# Side-chain replacements in a minibinder for ribosomal protein bS6

The target is small ribosomal subunit protein bS6 from Katanobacteria.

Target sequence: MNYELTVMLSPDVTPEKSKKSVGEIQEAVQKLGGRTANIESLGMKTLAYPIQGSGQASFGRFQLELDPAKVGDLRRQVERQEGVMRVLIIKGGETKSVDSRQ

Starting minibinder: GATVTLRYRGPTSIVRKFAMANMMNPIPERIIELDVTKLGDGRAVLEVIFETDDADAVIREIRRIAANVGIPESDVEIEVRQ

The predicted pose of the binder on its target:
């Protein structure tokens, strides 16, 4: 099953810690029997309200193949990583180019 | 505490916008699930689960976010469990 995972990261996370978090997410997917097809940085985005005292956050997007029964385990593992504030999972399709209607 | 579940079904682009709005706009309560399921016909379902000590505050914020993305209040399903 194809999934899109979007991870919201604290802006206090250094580039080195961000790379580590990406690697740990890839490892978690592999350990759950899945595959990471693509990884994309969406950059820093301005928040409507501050989260944890910050008006900005950085976002990463992962295209995954994973057994639907393992998605809950993946979410829990990603949410435990240092610097991860929120996780969005989209089930049932490939990510297309960002919709301009935002 | 209580659990508040938000569900919304609509066009995929609107569902993605609503999902991102929940992700980017802080609700003071903890989000324990934030999921979109595409239905294969250009529509999708959003499900968000909140853990909270103040369900009414969460419901007000859900409705505020829905209004900001142009979703009628009647189209948003909200369930509260103790």
């Amino acid at each position: 099953m194809n999934y899109e995972l979007t991870v919201m990261l604290s802006p206090d996370v250094t580039p080195e810690k961000s790379k580590k978090s990406v690697g740990e997410i890839q490892e978690a997917v592999q350990k759950l029997g899945g595959r990471t097809a693509n990884i994309e940085s969406l950059g820093m985005k301005t928040l409507a309200y501050p989260i944890q005292g910050s008006g900005q956050a950085s976002f990463g997007r992962f295209q995954l193949e994973l057994d639907p029964a393992k998605v809950g385990d993946l979410r829990r593992q990603v949410e435990r990583q240092e610097g991860v504030m929120r996780v969005l999972i989209i089930k049932g399709g490939e990510t297309k180019s960002v919709d301009s209607r935002q | 505490g209580a659990t508040v579940t938000l569900r919304y079904r609509g066009p995929t682009s609107i569902v993605r916008k609503f999902a991102m709005a929940n992700m980017m706009n802080p609700i003071p309560e903890r989000i324990i699930e934030l999921d979109v399921t595409k239905l294969g016909d250009g529509r999708a379902v959003l499900e968000v689960i909140f853990e909270t000590d103040d369900a009414d505050a969460v419901i007000r914020e859900i409705r505020r976010i829905a209004a900001n993305v142009g979703i009628p209040e009647s189209d948003v399903e909200i369930e509260v469990r103790q």

All structures and effects on binding described here are a computer model's predictions, not measurements.

## Design 1: A19G

Replacing A19 in the binder's first helix with glycine makes the modelled interaction much weaker. The alanine rests against the target's L88, whereas the glycine variant cannot be placed on the target with confidence. Glycine removes the methyl group and makes a helix more flexible, and either effect could be responsible. The starting design stays.

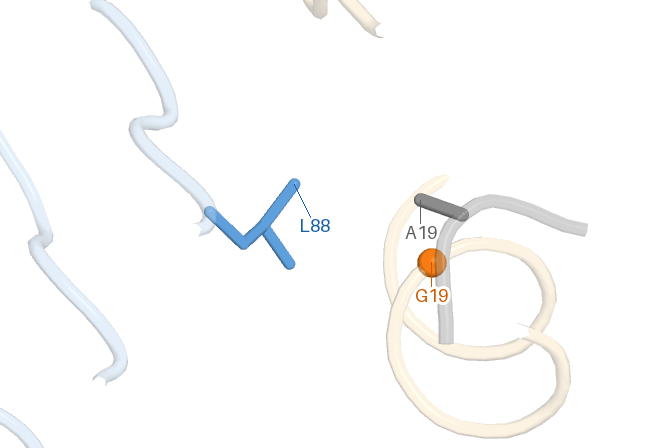
A19G beside the target's L88, with the old side chain in gray, the new one in orange and target residues in blue. Throughout, dashed lines are the polar contacts of just the one model drawn; some don't hold up in repeat predictions, and the text doesn't count them.

## Design 2: M24Q and K38F

With M24Q in the first helix and K38F in the second strand, the modelled interface deteriorates sharply. M24 originally lies against the target's L47 and F59, while K38 touches the target's I90 and G92 and forms a backbone hydrogen bond with its K91. No reliable binding arrangement emerges afterwards. Polar glutamine may suit its hydrophobic neighbours poorly, or the rigid phenyl ring may not fit, but the effects cannot be separated. Neither replacement is kept.

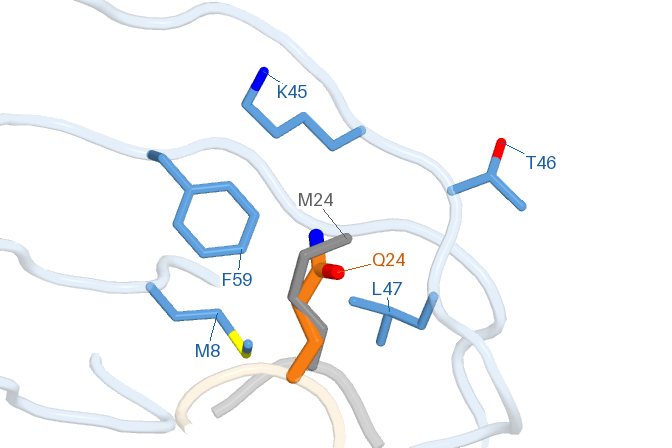
M24Q with the target's M8, K45, T46, L47 and F59.

## Design 3: E29V and K38L

The pairing of E29V, in a loop, with K38L comes out ahead in the prediction. E29 has no consistent contact with the target, and valine only grazes its R86. L38 preserves lysine's contacts with the target's I90, G92 and K91. An uncharged, hydrophobic side chain plausibly suits I90 better, but the contacts change little and neither replacement can be credited alone. Both are carried forward.

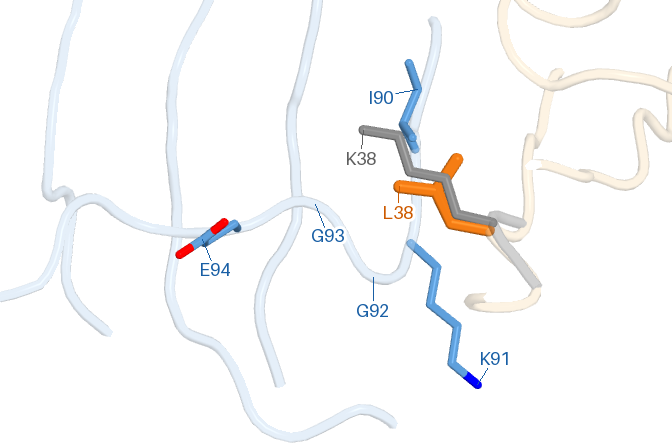
K38L with the target's I90, K91, G92, G93 and E94.

## Design 4: D35N

D35N, in the second strand, makes the modelled interaction stronger. Aspartate's salt bridge to the target's R75 becomes a hydrogen bond from the neutral asparagine. Meanwhile, the binder's E33 forms its own salt bridge with R75, and the backbone of its L34 gains a hydrogen bond to the same arginine. Removing one negative charge may let R75 settle among several partners. This becomes the best design so far.

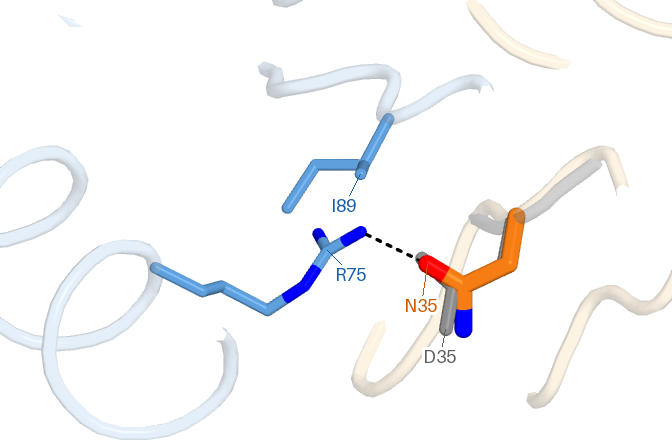
D35N with the target's R75 and I89.

## Design 5: I27G

The loop replacement I27G is predicted to be tolerated, with no real gain or loss. Isoleucine and glycine alike only brush the target's R86, so the side chain seems to contribute little in this arrangement. I27 is retained.

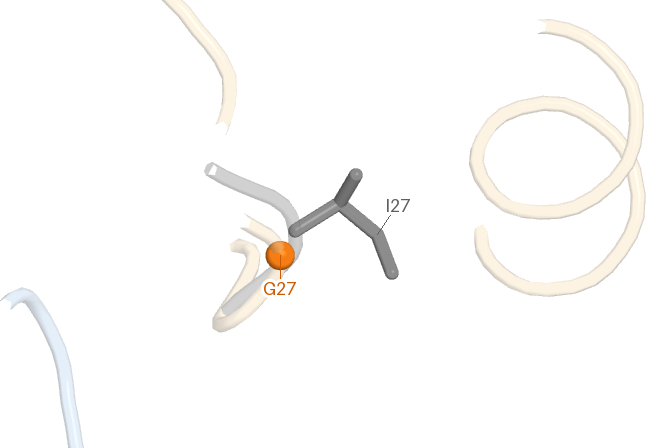
I27G, with no target residue near enough to be drawn.

## Design 6: L34M

L34M, in the second strand, is predicted to be very damaging. Leucine sits against the target's V87 and L88, and its backbone hydrogen-bonds to R75 and I89 there. Methionine keeps those bonds and the L88 contact but loses V87, and the salt bridge from the binder's E33 to the target's R75 disappears. Although both residues are hydrophobic, the flexible, unbranched methionine probably seats the strand less well. L34 stays.

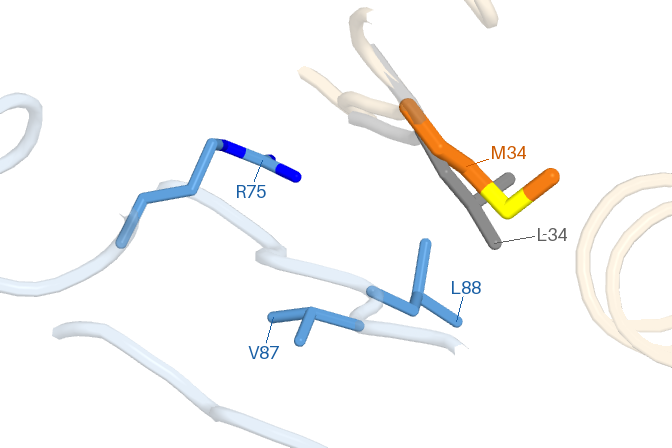
L34M with the target's R75, V87 and L88.

## Design 7: N25Q

With N25Q, at the end of the first helix, the modelled interface is about as good as before. Both residues hydrogen-bond to the target's R86 through their backbone, which may explain why a longer side chain matters so little. The replacement is not adopted.

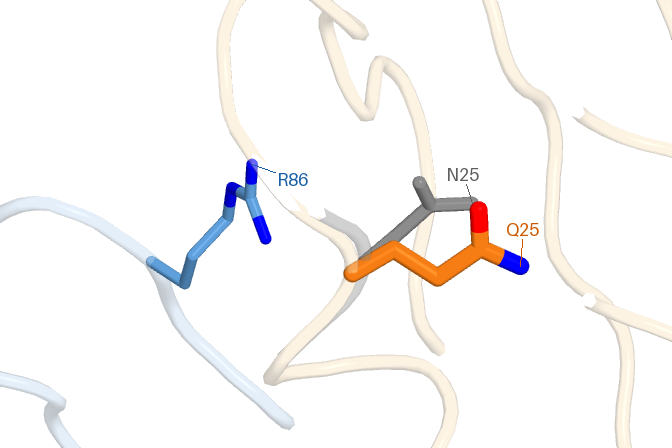
N25Q beside the target's R86.

## Design 8: L38D

The modelled interaction gets weaker when L38 in the second strand becomes aspartate. The backbone bond to the target's K91 and the contact with its G92 survive, but packing against its I90 is lost. A short, charged side chain presumably cannot cover that hydrophobic surface as leucine does. The best design so far keeps L38.

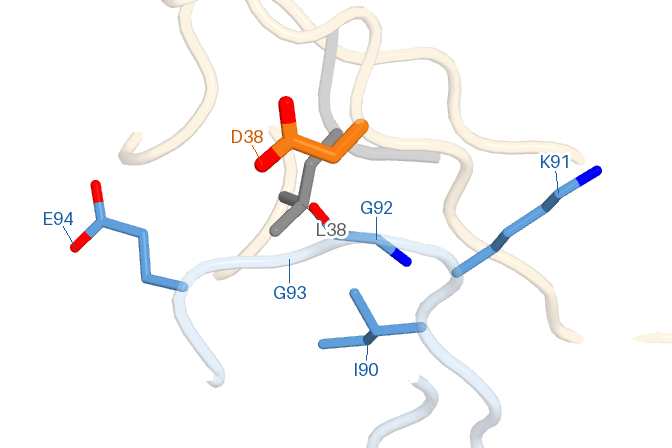
L38D with the target's I90, K91, G92, G93 and E94.

## Design 9: I32V

I32V, early in the second strand, leaves the prediction essentially level. Either side chain makes only glancing contact with the target's R75 and E79. Both are beta-branched and suit a strand, so shortening this peripheral residue apparently costs little. I32 remains.

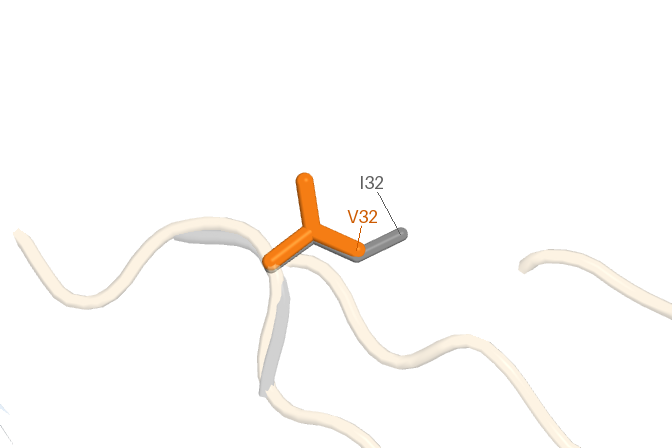
I32V, which has no target residue close enough to show.

## Design 10: L34T

Threonine in place of L34 comes out far behind in the prediction. Where leucine packs against the target's V87 and L88 amid the strand's backbone bonds, the variant has no dependable placement at all. Threonine is shorter and partly polar, and probably cannot supply the same hydrophobic fit. It is discarded.

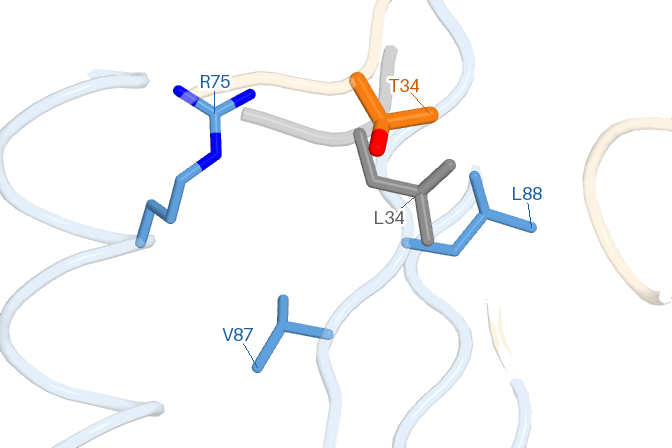
L34T with the target's R75, V87 and L88.

## Design 11: R64F

R64F, in the binder's second helix, is predicted to be neutral. Arginine lies against the target's Y49, while phenylalanine finds no lasting partner on the target, even with an aromatic ring to offer. The original contact therefore looks dispensable. The best design so far is unchanged.

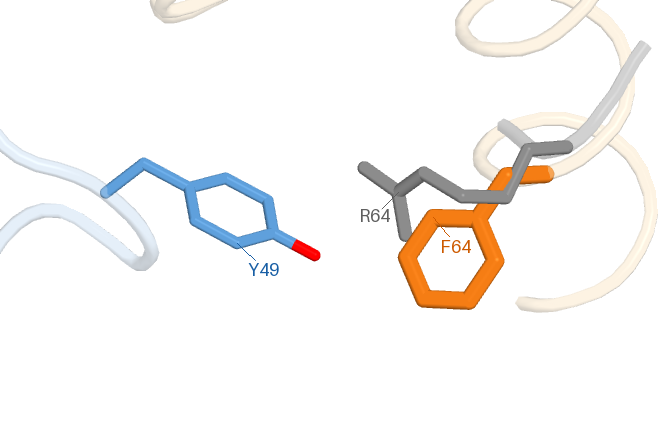
R64F with the target's Y49.

## Design 12: L34A and R64A

When L34A and R64A are made together, the modelled interface deteriorates severely. A34 keeps the backbone bond to the target's I89 but loses leucine's contacts with V87, L88 and R75, and the binder's E33 also lets go of R75. A64 no longer reaches the target's Y49. L34A is the likelier cause, since losing the Y49 contact was tolerated in design 11, although this pair cannot prove it. Both are dropped.

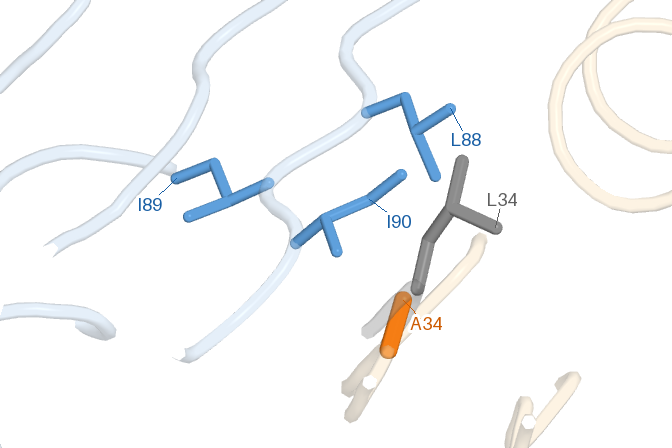
L34A with the target's L88, I89 and I90, showing the earlier binder superimposed on the new pose.

## Design 13: P26M

P26M, in the loop after the first helix, makes the modelled interaction much stronger. Proline rests on the target's Y49, whereas M26 forms a backbone hydrogen bond to the target's R86, and the binder's N25 gives up its bond to that arginine.

The helix contacts shift too. The binder's M20 and M24 now pack against the target's K45, and M24 gains a backbone-to-backbone hydrogen bond with the target's A48. In exchange, M23 loses touch with the target's V7, and M24 with its L47. Proline's ring restricts the backbone, so the benefit may come more from freeing the loop and helix end than from methionine itself. This is now the best design so far.

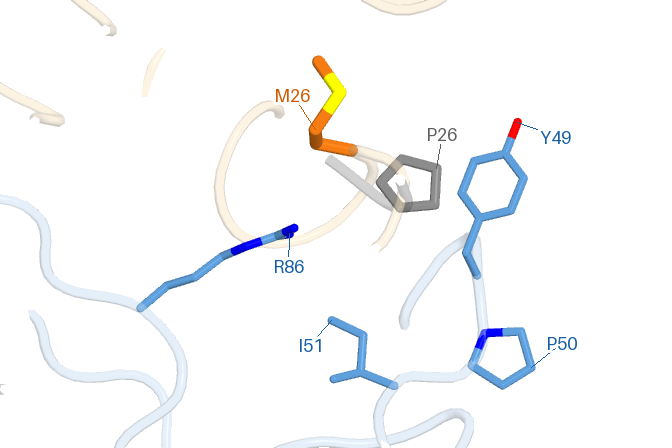
P26M with the target's Y49, P50, I51 and R86.

## Design 14: L38I

L38I is predicted to be tolerated, without an advantage. Isoleucine keeps the strand's backbone bond to the target's K91 and the packing on its I90 and G92, and extends that packing to K91 and G93. The broader contact brings no evident benefit, perhaps because both side chains already cover I90. Leucine stays.

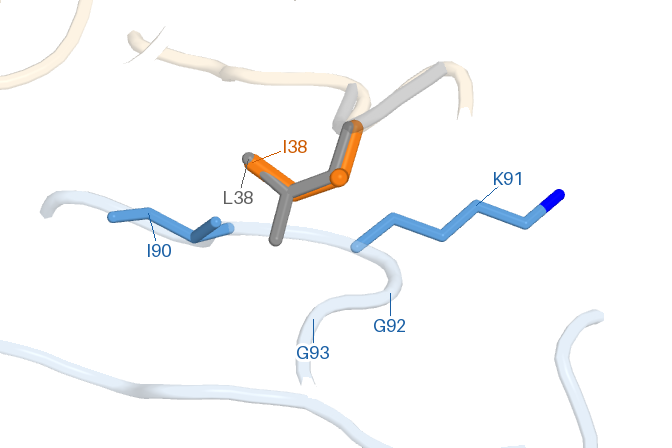
L38I with the target's I90, K91, G92 and G93.

## Design 15: M23W

Changing M23 in the first helix to tryptophan is predicted to be highly damaging. Methionine nestles among the target's T6, M8, F59, R86, V87 and L88, with a backbone hydrogen bond to R86. With tryptophan, the model finds no convincing complex. A large, rigid ring system probably cannot enter a space that a slender, flexible chain fills. M23 is retained.

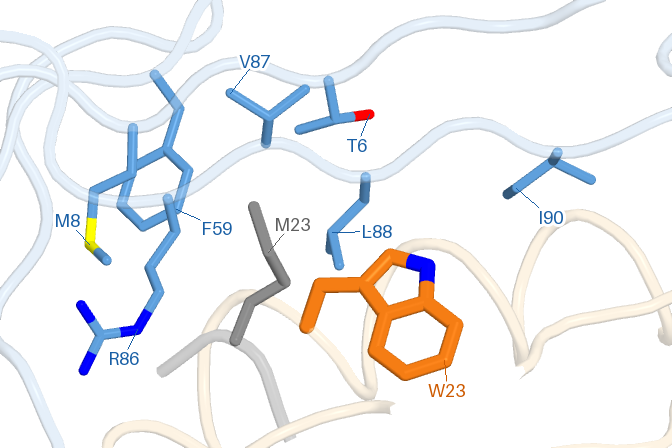
M23W with the target's T6, M8, F59, R86, V87, L88 and I90.

## Design 16: A19V

A19V makes the modelled interaction far weaker. Valine still touches the target's L88, but elsewhere on the first helix R16 loses the target's I90, and M23 loses the target's T6 and V87. The extra bulk may wedge the helix away from the target. Glycine and valine are also both poorer helix formers than alanine, which would fit design 1 as well. A19 stays.

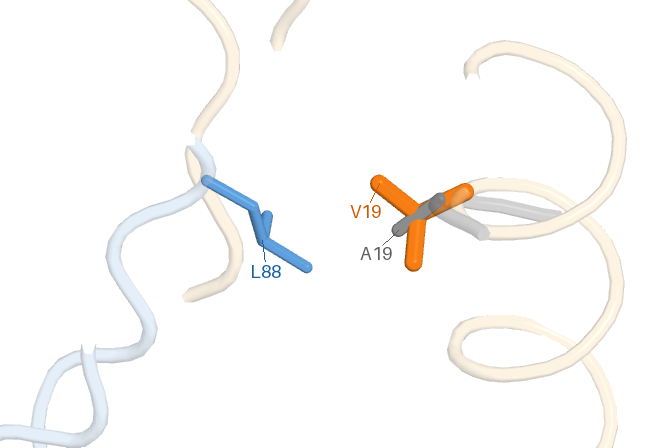
A19V beside the target's L88.

## The resulting design

Design 13 is the best overall, carrying P26M, E29V, D35N and K38L. It comes out far ahead of the starting design, with a confidently predicted interface.

Final sequence: GATVTLRYRGPTSIVRKFAMANMMNMIPVRIIELNVTLLGDGRAVLEVIFETDDADAVIREIRRIAANVGIPESDVEIEVRQ

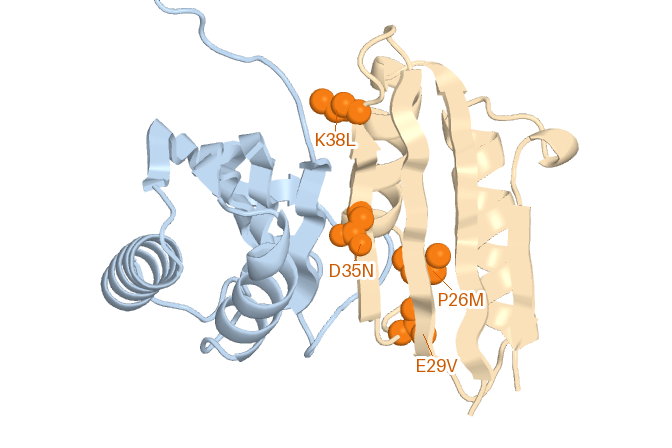
The final complex, with the target in pale blue, the binder in pale orange and side chains that differ from the start as orange spheres.

## What this target wants from a binder

The predictions favor a helix fitted closely against the target's sheet. Binder position 19 needs alanine's small size opposite the target's L88, and flexible methionine suits position 23 among T6, M8, F59 and L88. The binder's M20 and M24 cover the target's K45 and F59, and its R16 pairs with the target's E4, though none of these was tested alone.

They also favor a strand that pairs through its backbone, at positions 34, 36 and 38, with the target's I89 and K91. Leucine is preferred at 34, and leucine or isoleucine at 38 to cover the target's I90. Beside the target's R75, neutral N35 together with acidic E33 fares better than two acids. The loop engages the target's R86 largely through its backbone and does better with methionine than proline at 26. Positions 25, 27, 32 and 64 tolerated the replacements tried, although only before that loop change.

The predictions argue against glycine or valine at 19, tryptophan at 23, methionine or smaller side chains at 34, and aspartate at 38.